Nanobody design against a Pneumocystis NTF2 domain-containing protein

The target is an NTF2 domain-containing protein from Pneumocystis, possibly one domain of it: MSEYRNLIDVISKGAESFINIFFKCMDNNRDILHQFYRPFSTIVWNGNAFVGLSYAEFVKRLPNSHHEVQSFDCHPIISSMNQDGTCTIILVVSGSVQYGNESQLRGFSIWKDQELII

The starting nanobody, numbered sequentially like the target: QVQLQESGGGLVQAGGSLRLSCAASGRIFSNFVTGWFRQAPGKEREFVTAISYNGDTKNYADSVKGRFTISRDNAKNTAYLQMNSLKPEDTAVYYCAGASVVGSDITRVRRYWGQGTQVTVSS

This is the structural model for those sequences.
Amino acid sequence: MSEYRNLIDVISKGAESFINIFFKCMDNNRDILHQFYRPFSTIVWNGNAFVGLSYAEFVKRLPNSHHEVQSFDCHPIISSMNQDGTCTIILVVSGSVQYGNESQLRGFSIWKDQELII
Amino acid sequence: QVQLQESGGGLVQAGGSLRLSCAASGRIFSNFVTGWFRQAPGKEREFVTAISYNGDTKNYADSVKGRFTISRDNAKNTAYLQMNSLKPEDTAVYYCAGASVVGSDITRVRRYWGQGTQVTVSS
Repeated sequence: MSEYRNLIDVISKGAESFINIFFKCMDNNRDILHQFYRPFSTIVWNGNAFVGLSYAEFVKRLPNSHHEVQSFDCHPIISSMNQDGTCTIILVVSGSVQYGNESQLRGFSIWKDQELII
Repeated sequence: QVQLQESGGGLVQAGGSLRLSCAASGRIFSNFVTGWFRQAPGKEREFVTAISYNGDTKNYADSVKGRFTISRDNAKNTAYLQMNSLKPEDTAVYYCAGASVVGSDITRVRRYWGQGTQVTVSS
């Protein structure tokens, strides 16, 4: 099909891989989580906007978590394609999360910009 | 509204040190992620370092790690970049950058740039 559809397929696979790693770090090793952000990127967590490093600090104060991602969408920012084969995308992720020993699952949603290697 | 003013740039020999300052005018420095980018001639602007609003988290580009240290003094609305063991490759215009959430509106993240300060490292 078009070059645009091939790009979307590559980005979707890259985004899925990033999302899996990101939430495993969120659940199991938050001390290194900031290494997966650009410090000035924007994150919206459950309607609350953060700048990257501020979100990393915020997450460290949340209770232990177990995330189940239920859906994601990704949207490339085409004008951000670099000579080194990177591209900035917008990720919108939603699912459920269990905090601490709570039996109740909570919904979550995250909007985030992310750089991917294509 | 916030304005950022860099100072402390100049000419230095390789192996030397410089300290850059970024003074913010305006009310809300304590809500800012603050940091530095640089742009060498003919190259894209690149990330150097950033510090979280409370100073607890710092991030450095690999090329400066161990040589550069970012800090902030929220009482003075100022961030600092201590640059040690400078190399000719560090020659660039250094830009202070800031970003914060404005109020509680999730769509209101503001980004700010300073005017830039030249750092030149001679061999």

All structures and binding effects described here are computed predictions, and none has been measured.

There is reason to expect that N54S/V109I makes binding much stronger than in the starting design. In CDR2, Asn54 only grazes target Glu57, whereas the shorter serine hydrogen-bonds to it. In CDR3, Val109 touches only target Val51, while isoleucine, one carbon larger, also reaches Thr42, Ala49 and Phe50 on the target's strands. Binder Thr57 loses a backbone hydrogen bond to Glu57. The new bond and the wider packing could both contribute, and this mutant becomes the reference.

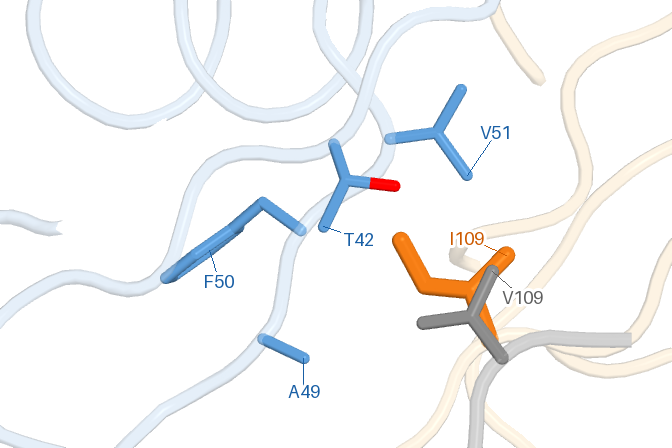
V109I beside target Thr42, Ala49, Phe50 and Val51, with the old side chain gray, the new one orange and the target's residues blue. Throughout, dashed lines are the polar contacts of just the one model drawn; only those that persist from model to model count as bonds in the text.

Next is V101T/I106G, in CDR3. Predicted verdict: about neutral. Val101 packs against target Ala49, and the similarly shaped threonine hydrogen-bonds to that residue's backbone instead. Binder position 106 bonds to Ala49 main chain to main chain, which glycine does too. Keeping both links to Ala49 may explain why so little changes. The reference stays.

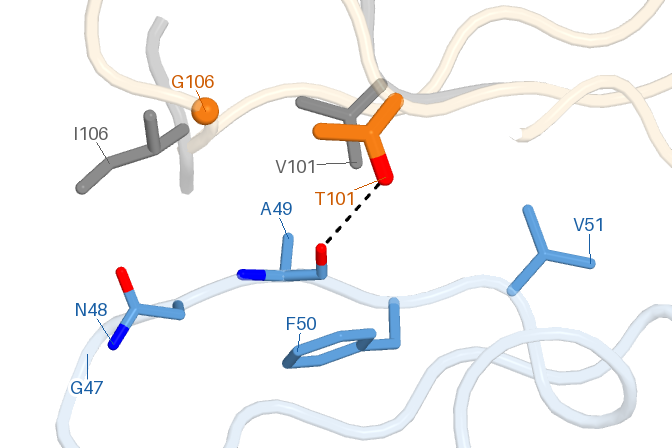
I106G and V101T near target Gly47, Asn48, Ala49, Phe50 and Val51.

If N31S/G35I is introduced in CDR1, the predicted result is a large impairment. Asn31 makes a backbone hydrogen bond to target Ser54, and Gly35 lies at the edge of target Phe40. The mutant has no reliable pose, so its contacts are unknown. Serine could in principle keep a backbone bond, which makes crowding by isoleucine the likelier cause.

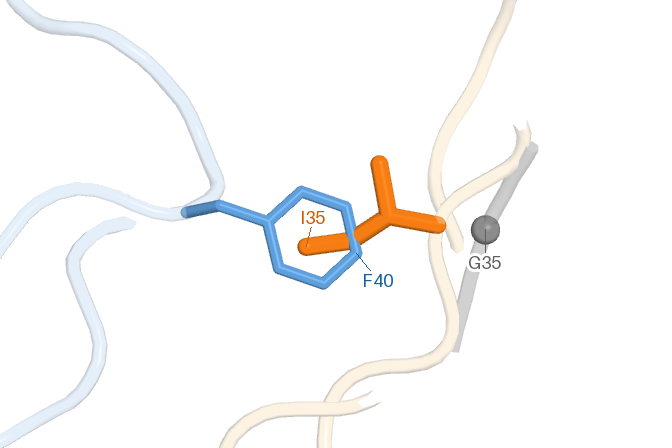
G35I laid onto the reference pose beside target Phe40.

I106F/T107D is expected to make binding much weaker. In the reference, Ile106 provides the main-chain bond to target Ala49, and Thr107 brushes target Gly47 and Ala49. No dependable placement emerges for the mutant. An aromatic ring or a new negative charge may disturb this stretch of CDR3, but the contacts do not say which.

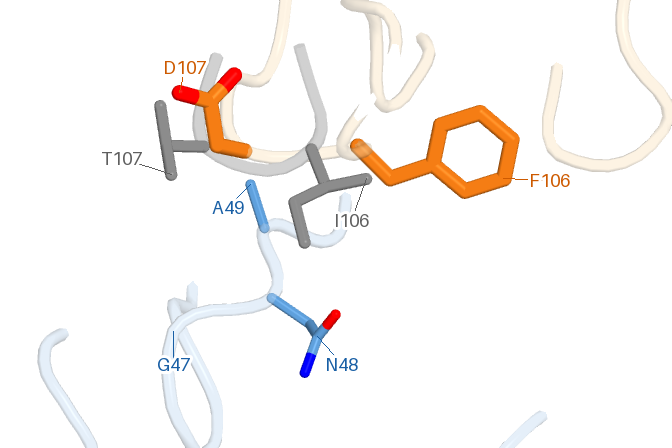
I106F and T107D on the reference pose, with target Gly47, Asn48 and Ala49.

The next mutant is A50V/S54R, in CDR2. Predicted verdict: a large loss. Ala50 lies against target Pro39 and Phe40, and binder Ser54 hydrogen-bonds to target Glu57. Arginine might seem a natural partner for glutamate, yet the complex cannot be modelled with confidence. Valine may be too wide for the alanine's place, or arginine too long for the serine's.

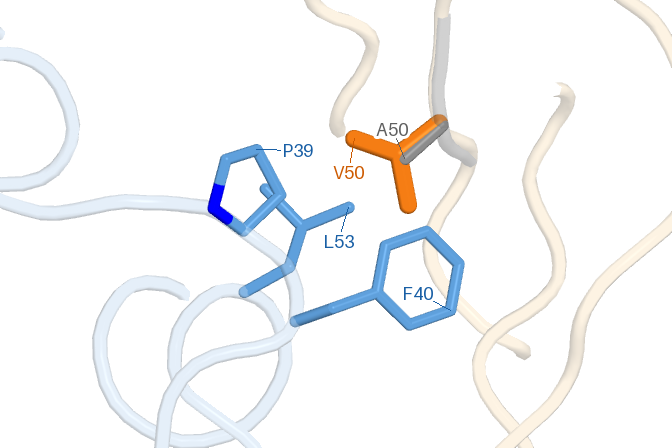
A50V on the reference pose, facing target Pro39, Phe40 and Leu53.

With S54Y/R111S, the forecast for binding is severe impairment. Binder Ser54 bonds to target Glu57, while Arg111 in CDR3 hydrogen-bonds to both the backbone of target Phe40 and Thr42. The mutant finds no convincing pose. Serine is probably too short to replace the arginine, and tyrosine is far bulkier than the serine it displaces, so two polar anchors are at risk together.

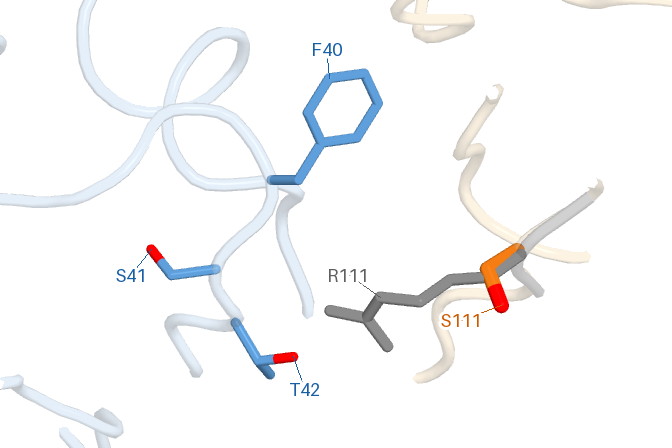
R111S placed on the reference pose near target Phe40, Ser41 and Thr42.

There is reason to expect that S54D/D56Y makes binding weaker. In the reference, binder Ser54 bonds to target Glu57, and binder Asp56 sits unfavorably near that same negative charge. The mutant binds in a different modelled pose, with Asp54 forming a salt bridge to target Arg61 and Tyr56 just reaching that arginine. Repulsion between Asp54 and Glu57 may drive the move. Even with a new salt bridge, the pair is not kept.

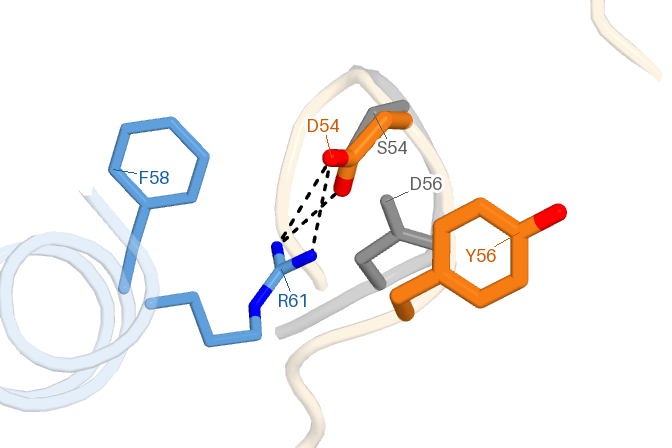
S54D and D56Y with target Phe58 and Arg61, the old binder laid onto the new pose.

S52Y/S100A follows. Predicted verdict: a heavy loss. Ser52 in CDR2 is another hydrogen-bond partner of target Glu57, while Ser100 in CDR3 hardly meets target Val51. The mutant's position on the target is uncertain. Tyrosine is the more plausible culprit, since it retains a hydroxyl but carries it much farther out, on a large ring.

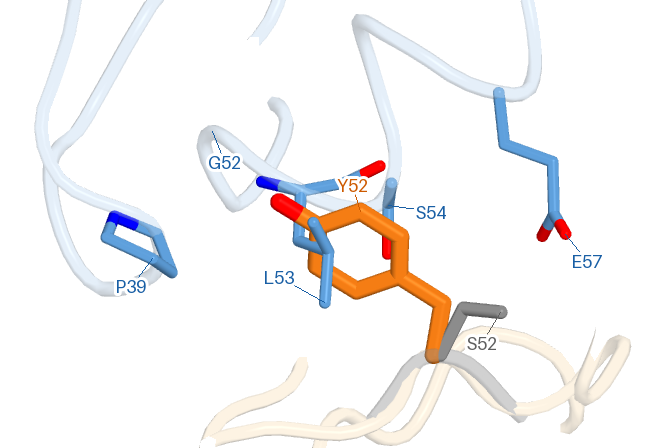
S52Y on the reference pose among target Pro39, Gly52, Leu53, Ser54 and Glu57.

If T57L/V101T is introduced, the predicted result is a large improvement. Binder Thr57 packs against target Leu53 and hydrogen-bonds to Glu57. Leucine gives up that bond but lies along Leu53, Ala56 and Glu57, covering more of the target helix. Thr101 packs against target Ala49 as valine did. Elsewhere, binder Val33 gains contact with target Ser54, and binder Lys58 and Asn59 gain hydrogen bonds to target His34.

Since V101T was part of a neutral pair earlier, a closer fit of CDR2 around leucine is the more likely explanation, though neither change is tested alone. Both are carried into the new reference.

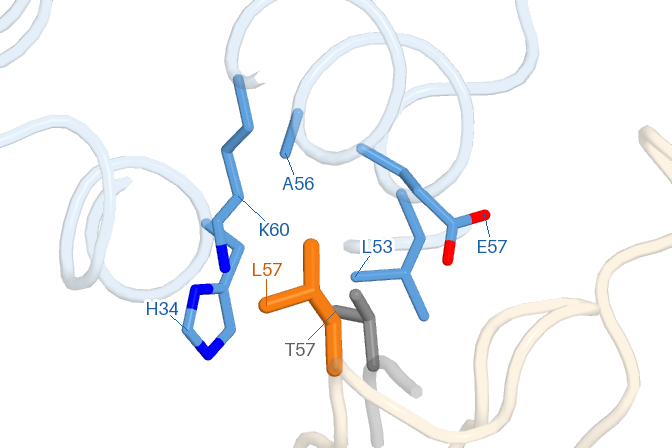
T57L beside target His34, Leu53, Ala56, Glu57 and Lys60.

G98S/A99L, in CDR3, is expected to make binding much weaker. Gly98 skims target Phe40, and Ala99 fits against both Phe40 and target Val51. No trustworthy pose is found once both are enlarged. Leucine suits such nonpolar neighbors chemically but may lack room, and replacing glycine could also strain the loop.

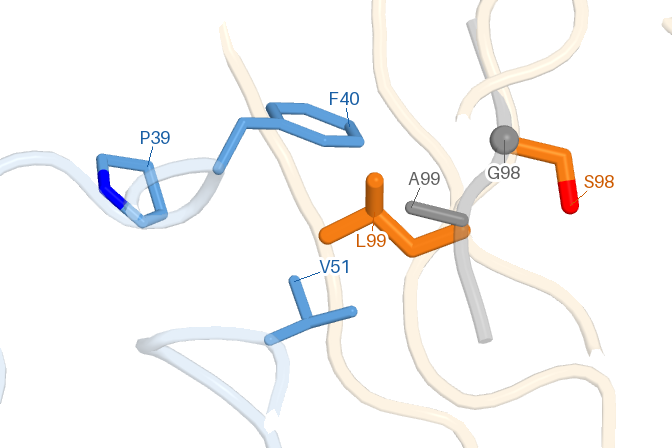
A99L and G98S laid onto the reference pose with target Pro39, Phe40 and Val51.

Next comes L57V/T101I. Predicted verdict: a large loss. Binder Val57 retains contact with target Glu57 but loses leucine's hold on Leu53 and Ala56. Ile101 adds target Phe50 to its Ala49 contact. The pose shifts, costing the backbone bond from binder Asn31 to target Ser54, as well as the links from binder Ile106 and Ile109 to Ala49. Valine may be too short to reach along the helix, or isoleucine may push CDR3 out of place.

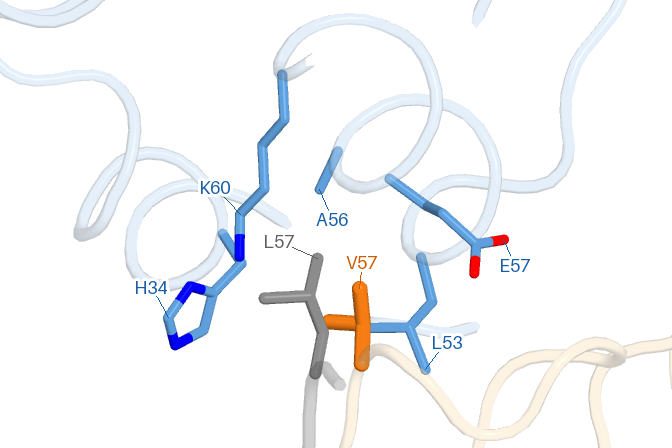
L57V near target His34, Leu53, Ala56, Glu57 and Lys60.

With N59L/R111D, the forecast for binding is major impairment. Asn59 in CDR2 bonds to the backbone of target His34 and packs against Pro39. Leucine touches His34, Pro39 and Leu53, but its side chain cannot hydrogen-bond. Asp111 has no lasting target contact, where arginine bonded to Phe40 and Thr42. Binder Phe47 also leaves Phe40, and binder Lys58 loses its bond to His34. The added nonpolar contact seems a poor exchange for these losses.

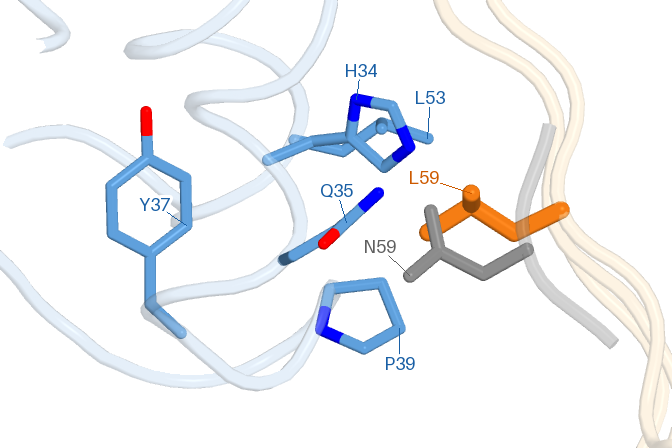
N59L with target His34, Gln35, Tyr37, Pro39 and Leu53.

There is reason to expect that N31S/A97E makes binding much weaker. Asn31 supplies its backbone bond to target Ser54, and Ala97 in CDR3 rests against target Phe40. The mutant yields no credible complex. Pressing a larger, charged side chain against that ring is probably costly, although N31S has now appeared in two losing pairs and cannot be cleared.

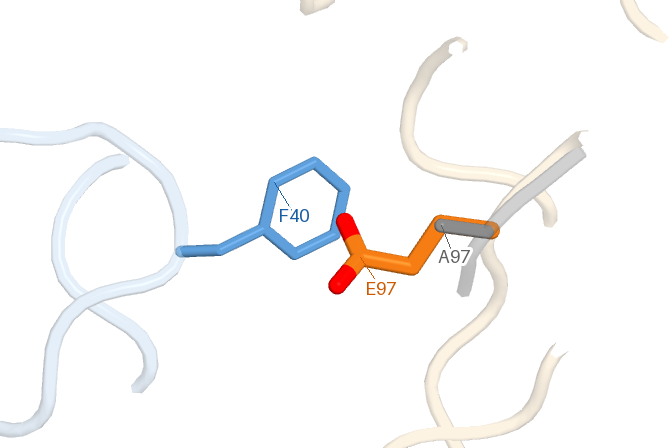
A97E on the reference pose next to target Phe40.

G35L/A99G is next. Predicted verdict: a steep loss. Binder Gly35 borders target Phe40, and binder Ala99 packs against Phe40 and Val51. This mutant adds bulk at the first site and removes the methyl group at the second, and its pose is unresolved. Leucine may crowd Phe40, as suspected for isoleucine at 35, while glycine may leave a gap and loosen CDR3.

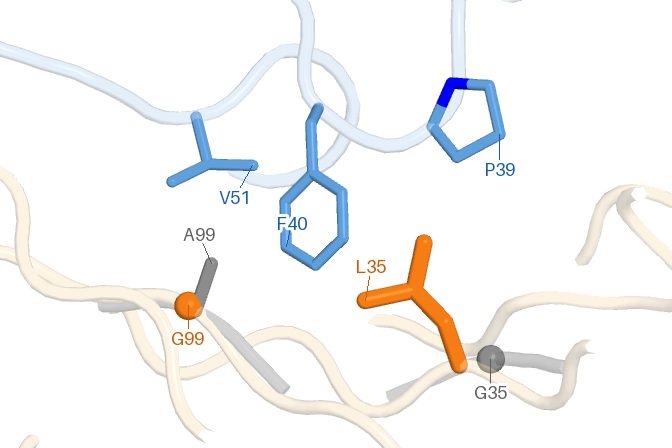
A99G and G35L with target Pro39, Phe40 and Val51.

If L57Q/A99L is introduced, the predicted result is severe impairment. Binder Leu57 covers target Leu53, Ala56 and Glu57, and Ala99 sits against target Phe40 and Val51. No firm pose remains to inspect. Glutamine puts a polar amide on a largely nonpolar patch, and leucine again enlarges position 99, so either could be responsible.

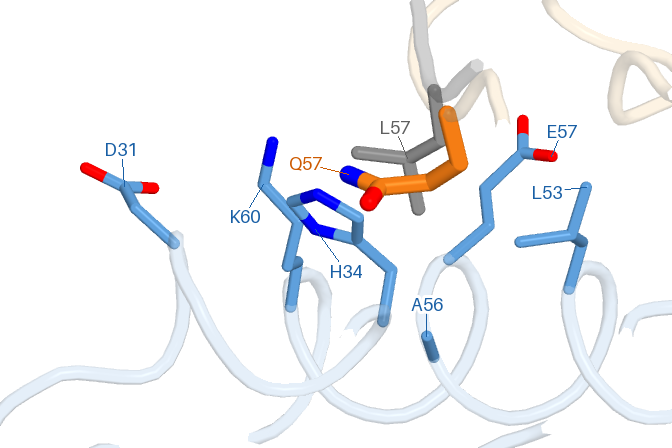
L57Q near target Asp31, His34, Leu53, Ala56, Glu57 and Lys60.

A50S/I51F, in CDR2, is expected to make binding much weaker. Ala50 contacts target Pro39 and Phe40, while Ile51 only skirts target Leu53. The modelling cannot settle on a complex. A hydroxyl may be unwelcome against the two rings, and because position 51 usually faces into the nanobody, phenylalanine could distort the loop.

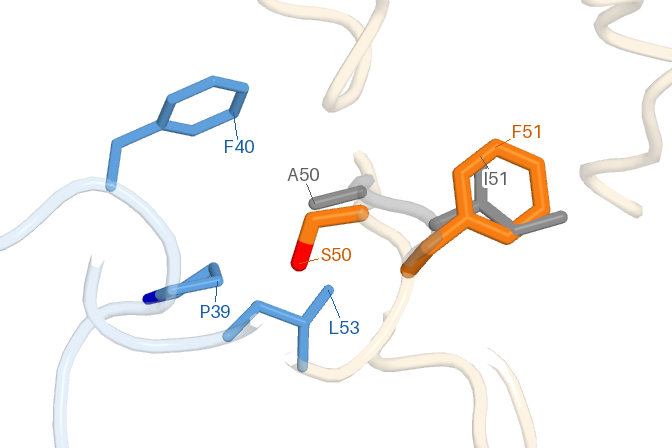
A50S and I51F on the reference pose with target Pro39, Phe40 and Leu53.

Then comes I51L/A99Q. Predicted verdict: a large loss. Binder Leu51 touches target Leu53 as lightly as isoleucine does. Gln99 keeps alanine's contacts with target Phe40 and Val51 and adds a hydrogen bond to the Phe40 backbone. Binder Arg111 gains packing against Phe40 but loses its bond to target Thr42. Glutamine may be displacing the arginine, but these contacts do not fully explain so large a drop.

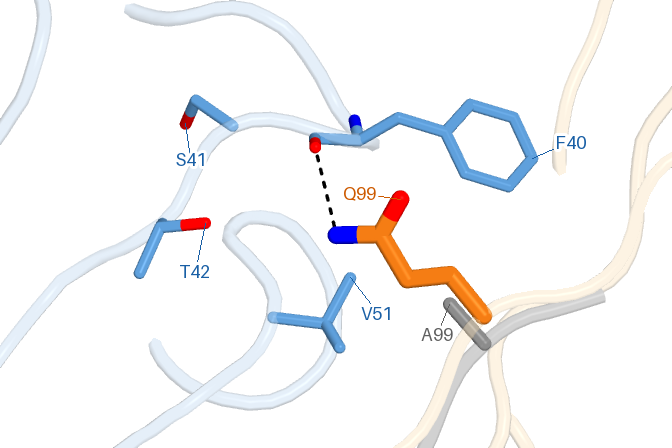
A99Q beside target Phe40, Ser41, Thr42 and Val51.

With S54N/A99L, the forecast for binding is major impairment. The pair replaces the serine that bonds to target Glu57 and the alanine that meets target Phe40 and Val51, and no reliable pose results. The starting design forms a modelled interface with Asn54, whereas every mutant carrying Leu99 lacks a dependable pose. Suspicion therefore falls mainly on leucine, though it is never tested alone.

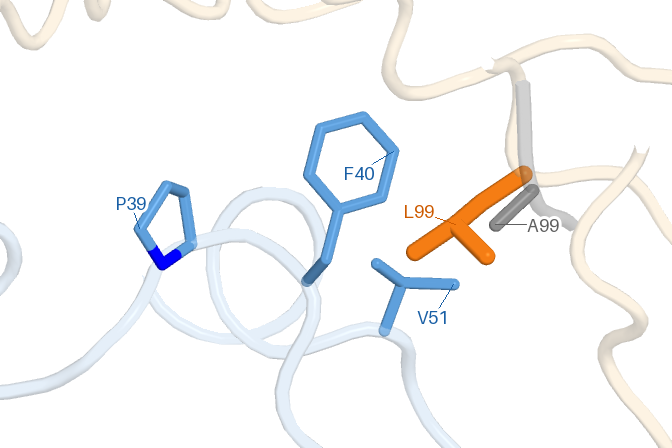
A99L laid onto the reference pose with target Pro39, Phe40 and Val51.

The best design overall carries N54S/T57L/V101T/V109I. It has a confidently modelled interface and is predicted to bind far better than the start.

Its sequence is: QVQLQESGGGLVQAGGSLRLSCAASGRIFSNFVTGWFRQAPGKEREFVTAISYSGDLKNYADSVKGRFTISRDNAKNTAYLQMNSLKPEDTAVYYCAGASTVGSDITRIRRYWGQGTQVTVSS

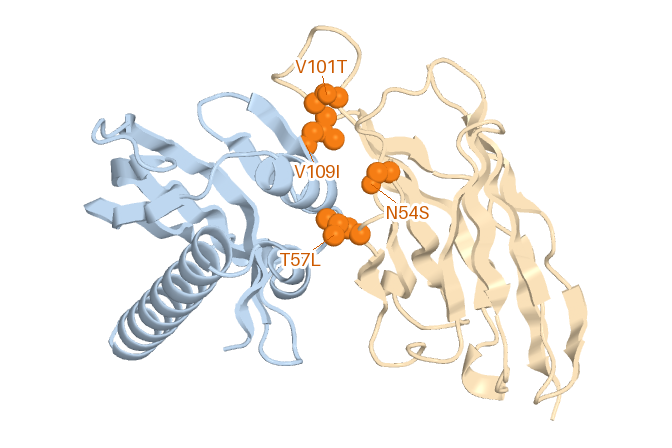
The whole final complex, with the target pale blue, the binder pale orange and the side chains that differ from the start as orange spheres.

The predictions favor a binder that fits closely around target Phe40 and its neighbors Pro39 and Val51. Binder Val33 and the framework residues Phe37 and Phe47 supply nonpolar packing there, along with alanines at 50, 97 and 99, with Gly35 and Gly98 alongside. Every mutant that alters one of these alanines or glycines is predicted to bind much worse, even one that shrinks Ala99. All changes come in pairs, so the preference at any single position remains an inference.

Larger hydrophobic side chains appear useful farther out: leucine at binder position 57, along target Leu53 and Ala56, and isoleucine at 109, across target Thr42, Ala49, Phe50 and Val51. Threonine or valine seems acceptable at 101. At 106, the main-chain bond to target Ala49 seems to matter more than the isoleucine side chain.

Among the polar contacts, the predictions favor small hydroxyl side chains at binder positions 52 and 54 for target Glu57, asparagine at 59 for the backbone of target His34, and arginine at 111 for the Phe40 backbone and Thr42. They argue against bulk or charge beside Phe40, large or acidic replacements for the serines facing Glu57, and trading these hydrogen bonds for extra contacts elsewhere.